# Fitting a nanobody to a RelE/ParE family toxin

A protein surface that mixes exposed hydrocarbon with acidic side chains poses an awkward problem: a binder must cover the greasy parts without stranding the charges away from water. Here the surface belonged to a RelE/ParE family toxin of a type II toxin-antitoxin system from Verrucomicrobiota, and the binder was a 126-residue nanobody.

Target sequence: MKIRVELDPQVREFVRALAPEPRKRLREGLRGLEQERGDLKQLEAELAGYVRLRVGGYRVITRFYAEHGHRVARCVFAEKRAVVYELFSEILHGPPGAE

Starting nanobody: QVQLQESGGGLVQAGGSLRLSCAASGGLFRYLDLAWFRQAPGKAREFAAGIPAFGGSTDYEDSVKGRFTISRDNAKNTMYLQMNSLKPEDTAVYYCAAKLLLQPRSPDLESGYSYWGKGTQVTVSS

Co-folded model of the target and the binder:
């Protein structure tokens, strides 16, 4: 299976800013996406169509799709578990109660 | 909803300088791609400068390159435009604009921006 992993700029900067040990673990998790490996879960409701990769206390929001005969895992957002879903939902749809 | 407010406009003689500010409300500022657009009398609104949230470099319209500097301060939820060596043709209403991280990444495409300030007038006299 050939999956190209692409990291959006926010994800690259998030990983780069981590301390060495969590950075190494997150990079290993991201490498696993090349074979669709890792703690993956399809998201639902307002985040339907995205998959999250879990690595310890971190989550990476990802889209899988096909492009010109290749499968792509585009990692679009990364944060700590405690805030990742709320922030990503606001980024996609605006703050709760937005008009 | 992100709300944007410009300040710092005014009347200045050619060759002078101004610094515009754009203050944003809300907790999403660090995730916004930001830009300044300007609209001269009788003309369409056009891109002047842009600064991405992550990973990219600033971008400028050719006519302001080298004279204008865009910057951001995520701790203060504020974007800036330092305008030096001002010319009468820089006279315009200047608008700050923002788009969310996942919107189209063309910094000069007006339709890609979802949030707009009300504008601040800059007038450069001869």

Every structure and binding outcome here came from computation, not experiment. Numbering runs sequentially along each chain rather than following an antibody scheme. Substitutions were always in the nanobody, and each design was compared with its parent, the best design up to then. The starting nanobody had no reliably modelled binding mode.

## Design 1

What L to I at position 28, L to V at 100 and L to F at 101 did, basically, was boost predicted binding. A defined complex emerged, with I28 of CDR1 against target E90. In CDR3, V100 touched target I91, while F101 lay against Q10, F77 and I91. Covering that largely nonpolar patch plausibly helped, though no substitution could be credited alone. This became the parent.

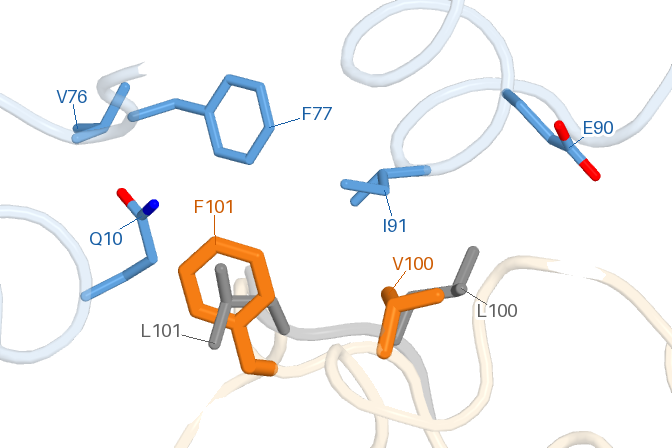
L to F at 101 and L to V at 100 near target Q10, V76, F77, E90 and I91, with old side chains gray, new ones orange and target residues blue. These views use one predicted model apiece and draw its polar contacts as dashes; the discussion ignores those that don't recur across predictions.

## Design 2

With Y to Q at position 31 and L to A at 102, the predicted complex was far looser than the parent's and had no dependable geometry. Y31, in CDR1, had rested on target F77, L87 and I91 and hydrogen-bonded to E79; L102 had covered F88 and I91. Both replacements offered less hydrophobic surface, a likely cost. The parent stayed.

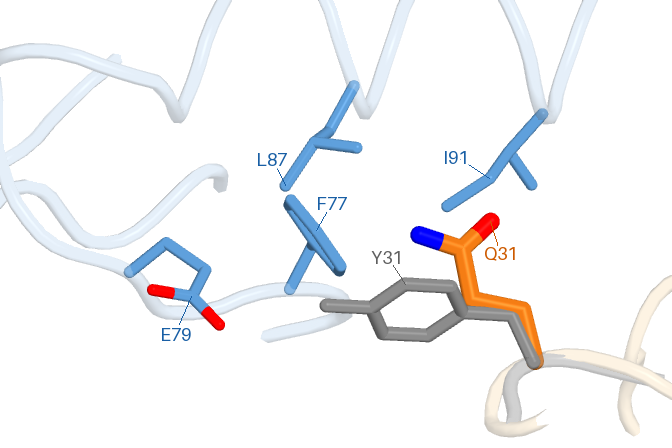
Y to Q at 31, laid onto the parent's pose, with target F77, E79, L87 and I91.

## Design 3

Y to S at position 31, F to L at 101 and R to T at 105 yielded a far looser predicted binder, which could not be placed reliably and was dropped. R105 had made no consistent contact, so suspicion fell on the two lost rings, both of which had met target F77 and I91.

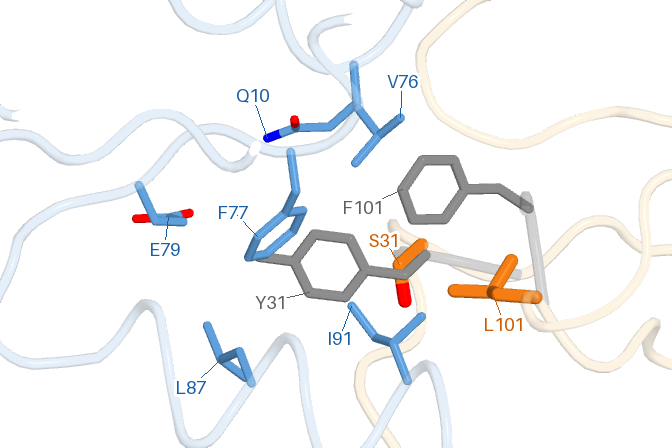
F to L at 101 and Y to S at 31, laid onto the parent's pose, with target Q10, V76, F77, E79, L87 and I91.

## Design 4

The nanobody carrying Y to L at position 31 and F to Y at 54 fell far short of the parent in predicted binding, and its placement became uncertain. Leucine kept position 31 greasy but could not hydrogen-bond to target E79. F54, in CDR2, had lain along target P9, Q10 and E13, where an added hydroxyl may have fitted poorly. Neither was kept.

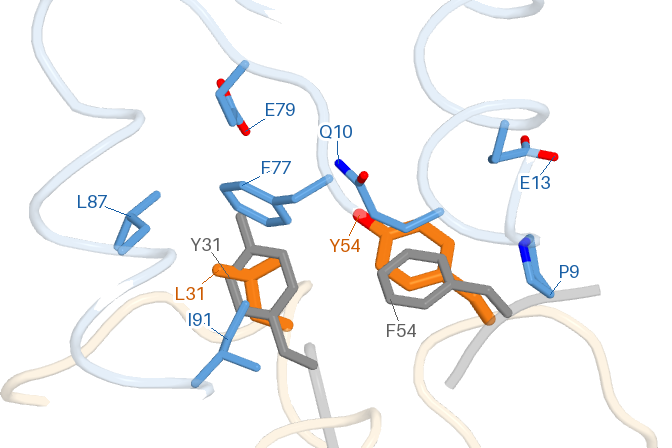
Y to L at 31 and F to Y at 54, with target P9, Q10, E13, F77, E79, L87 and I91.

## Design 5

Under V to Y at position 100 and F to M at 101, predicted binding was far better. Valine had reached only target I91, whereas Y100 lay against both E90 and I91 and hydrogen-bonded to E90. Tyrosine seemed well suited to this boundary between acid and hydrocarbon. Flexible M101 kept the contacts with target Q10, F77 and I91, so a ring was not required there.

The nanobody also shifted: its Q103 gained a hydrogen bond to the backbone of target I91, and its L102 left F88. Both substitutions were carried forward.

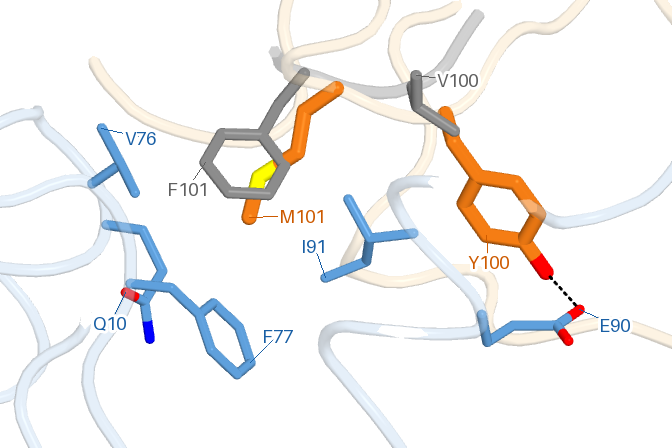
F to M at 101 and V to Y at 100, with target Q10, V76, F77, E90 and I91.

## Design 6

Incorporating I to P at position 28, Y to F at 100 and L to W at 102 sharply reduced predicted affinity, leaving no trustworthy complex. Phenylalanine lacked the hydroxyl for target E90, tryptophan may have crowded V76 and I91 where leucine had sat, and proline could have bent CDR1 away from E90. The parent stood.

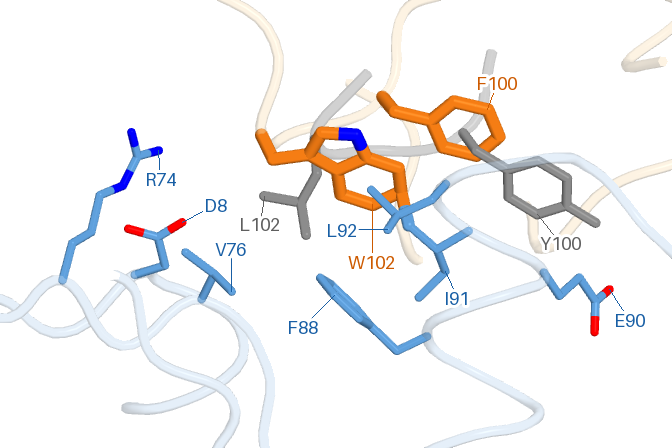
L to W at 102 and Y to F at 100, with target D8, R74, V76, F88, E90, I91 and L92.

## Design 7

Y to F at position 31 and F to Q at 54 greatly weakened predicted binding, and no clear binding mode survived. The ring remained at 31, but without a donor for target E79, while glutamine removed the aromatic face over P9, Q10 and E13. Either loss could have sufficed, and the pair was discarded.

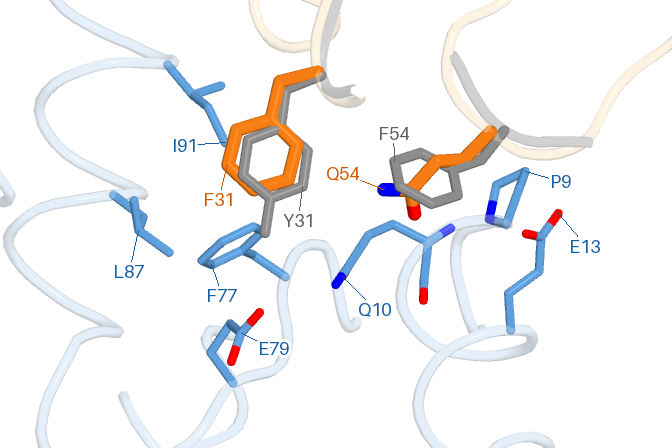
Y to F at 31 and F to Q at 54, laid onto the parent's pose, with target P9, Q10, E13, F77, E79, L87 and I91.

## Design 8

The complex bearing T to I at position 58, Q to R at 103 and P to T at 104 was predicted to be tighter than the parent's. Q103 had hydrogen-bonded only to the backbone of target I91; R103 reached the backbones of E90, I91 and G94. Arginine's several donors suit the exposed carbonyls at a helix end, making it the likeliest contributor. Positions 58 and 104 made no lasting contact before or after. All three were kept.

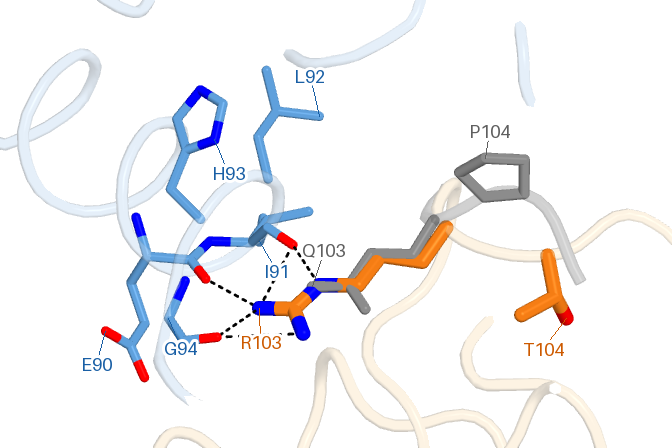
Q to R at 103 and P to T at 104, with target E90, I91, L92, H93 and G94.

## Design 9

K to D at position 99 and D to T at 108, both in CDR3, yielded a tighter predicted binder and a new parent. Neither position consistently touched the target in either form, so direct contacts did not explain the gain. The loop may have resettled: L102 regained target F88, Y115 hydrogen-bonded to the G94 backbone, and R103 leaned on L92 while giving up its bond to I91.

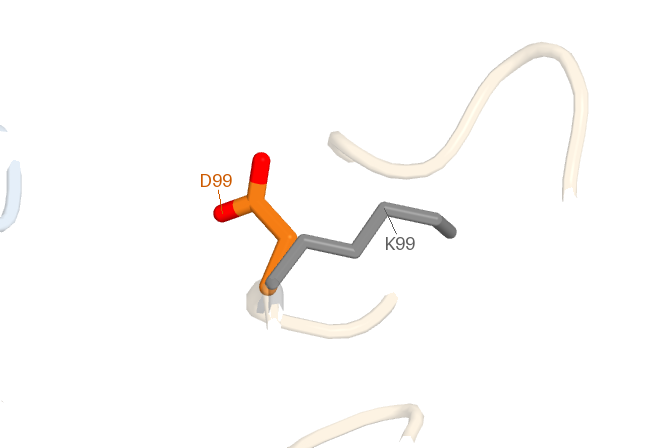
K to D at 99, with no target residue close enough to be drawn.

## Design 10

The design carrying G to L at position 27 and Y to E at 100 badly underperformed the parent in predicted binding, with no settled orientation. Glutamate put a negative charge where tyrosine had hydrogen-bonded to target E90, inviting repulsion. G27 had only grazed E90, and leucine may have strained CDR1. Both were set aside.

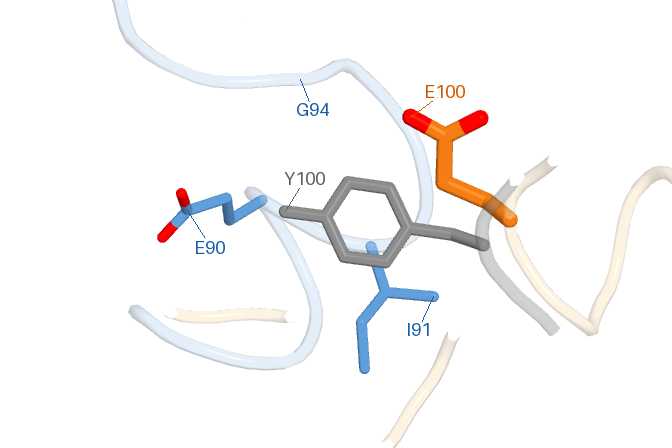
Y to E at 100, with target E90, I91 and G94.

## Design 11

Under Y to F at position 31 and F to G at 54, predicted binding was far worse and the complex ill defined. As in design 7, the hydroxyl for target E79 and the ring over P9, Q10 and E13 went together, so their costs could not be separated. The parent remained.

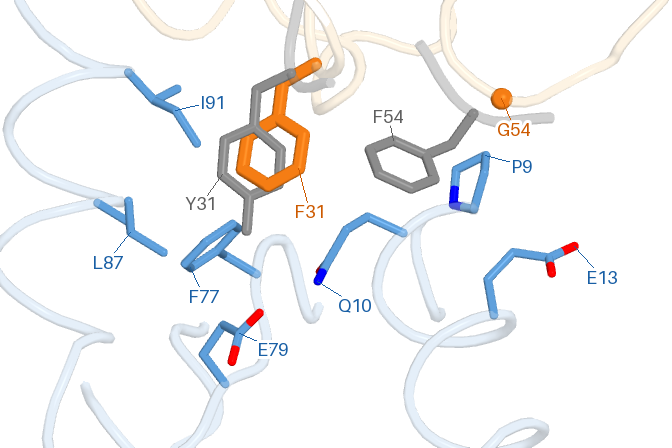
Y to F at 31 and F to G at 54, with target P9, Q10, E13, F77, E79, L87 and I91.

## Design 12

Incorporating Y to R at position 31 and S to G at 114 cut predicted affinity steeply and left the binding mode unresolved. Arginine might in principle pair with target E79, but was probably poor cover for F77, L87 and I91. S114 had merely brushed target G97, though glycine could have loosened CDR3. Neither was retained.

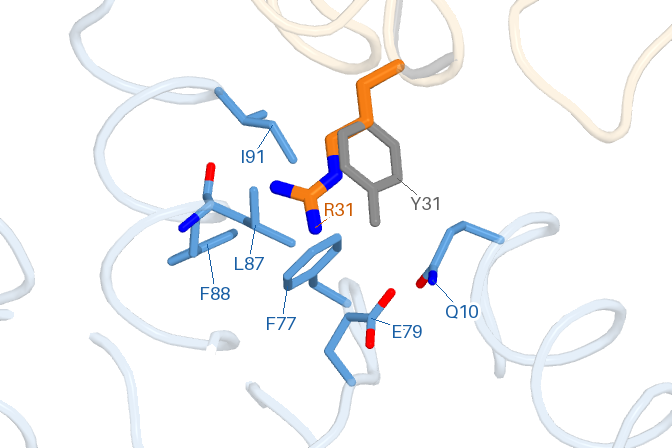
Y to R at 31, laid onto the parent's pose, with target Q10, F77, E79, L87, F88 and I91.

## Design 13

I to L at position 28, Y to P at 100 and M to I at 101 reduced predicted binding, though the complex held together. L28 still met target E90, but P100 touched only I91, and branched I101 kept Q10 and I91 while missing F77. L102 picked up target L92 as R103 lost it, and both R103 and Y115 lost their bonds to the G94 backbone. The shorter side chains apparently engaged less of the site, and the parent was kept.

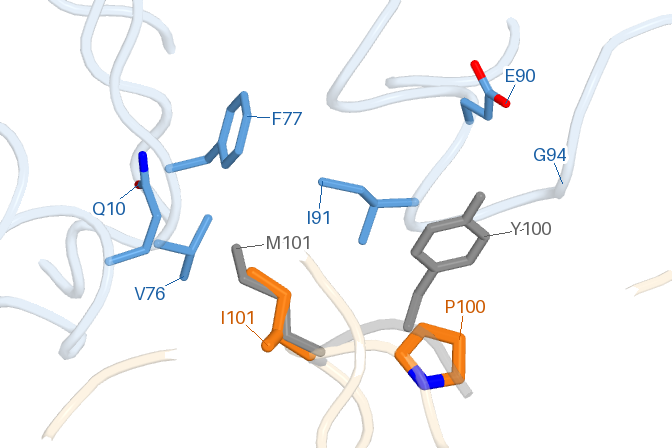
M to I at 101 and Y to P at 100, with target Q10, V76, F77, E90, I91 and G94.

## Design 14

With F to W at position 54 and S to R at 114, the modelled complex was far looser than the parent's. W54 still covered target P9, Q10 and E13, and R114 gained a hydrogen bond to the G94 backbone. However, Y115 lost its own bond to G94, and Y31 slipped off target L87. The extra bulk may have displaced these neighbors, though the contacts hardly explained so large a drop. The design was dropped.

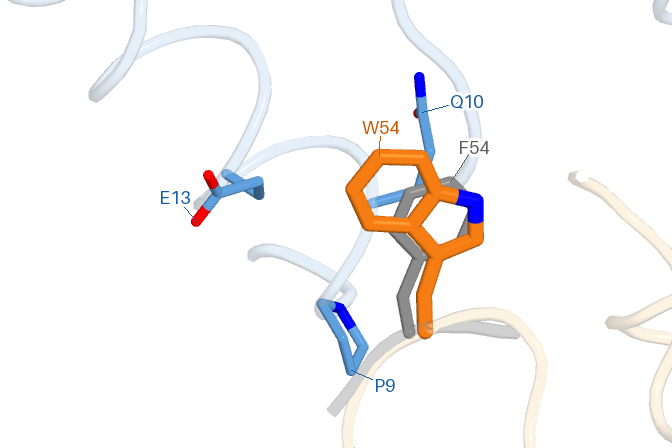
F to W at 54, with target P9, Q10 and E13.

## Design 15

I to R at position 28, G to Y at 55 and R to I at 103 yielded a far weaker predicted binder with no credible placement. G55 had hydrogen-bonded through its backbone to target E13, an approach that a large side chain could obstruct. Isoleucine at 103 had no side-chain donor for target G94, and any attraction between R28 and target E90 evidently did not compensate. The parent stayed.

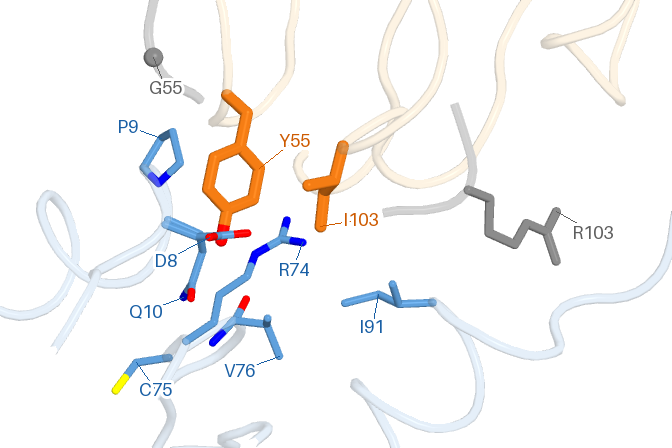
G to Y at 55 and R to I at 103, laid onto the parent's pose, with target D8, P9, Q10, R74, C75, V76 and I91.

## Design 16

The nanobody carrying G to N at position 55 and Y to H at 100 fell far below the parent in predicted binding. N55 only skimmed target P9 and E13, without the backbone hydrogen bond. H100 kept target I91 but lost E90, perhaps for lack of reach. Y31 also left target L87, and R103 and Y115 lost their bonds to G94. Neither substitution was kept.

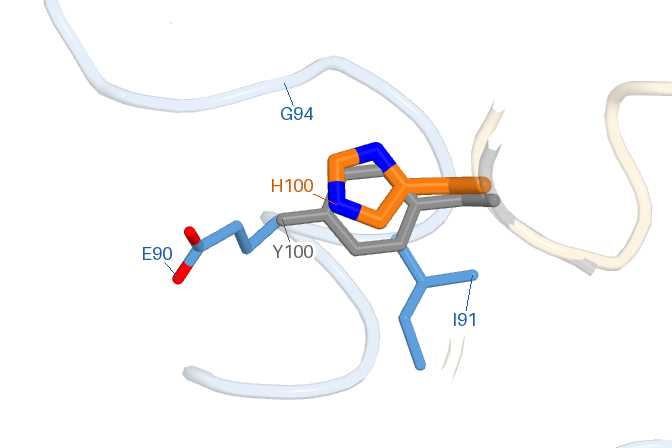
Y to H at 100, with target E90, I91 and G94.

## What this target wants

Design 9 was the best overall, with a confidently modelled interface and far better predicted binding than the start. It combined I28, I58, D99, Y100, M101, R103, T104 and T108.

Final nanobody: QVQLQESGGGLVQAGGSLRLSCAASGGIFRYLDLAWFRQAPGKAREFAAGIPAFGGSIDYEDSVKGRFTISRDNAKNTMYLQMNSLKPEDTAVYYCAADYMLRTRSPTLESGYSYWGKGTQVTVSS

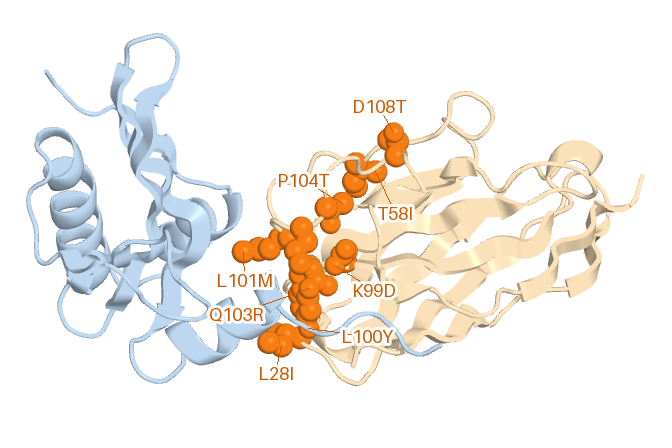
The whole final complex, with the target pale blue, the nanobody pale orange and side chains that differ from the start as orange spheres.

The predictions favored hydrophobic cover for the patch around target F77, L87, F88 and I91, with tyrosines at its acidic edges: Y31 bonding to E79, and Y100 to E90. Flexible M101 spanned target Q10, F77 and I91, L102 covered V76 and F88, and aliphatic I28 rested on E90. At the target's early helix, the models favored F54 against P9, Q10 and E13, with glycine at 55 offering its backbone to E13.

Along the target's tail, they favored donors for the backbone: R103 to G94, and Y115 to G94 and P95. Y115 also lay along P95 to G97, and the nanobody's framework Q1 touched P95.

The predictions argued against replacing Y31, Y100 or F54, putting an acid beside target E90, or adding a side chain at 55. Because substitutions always came in groups, these preferences remain inferences about individual positions.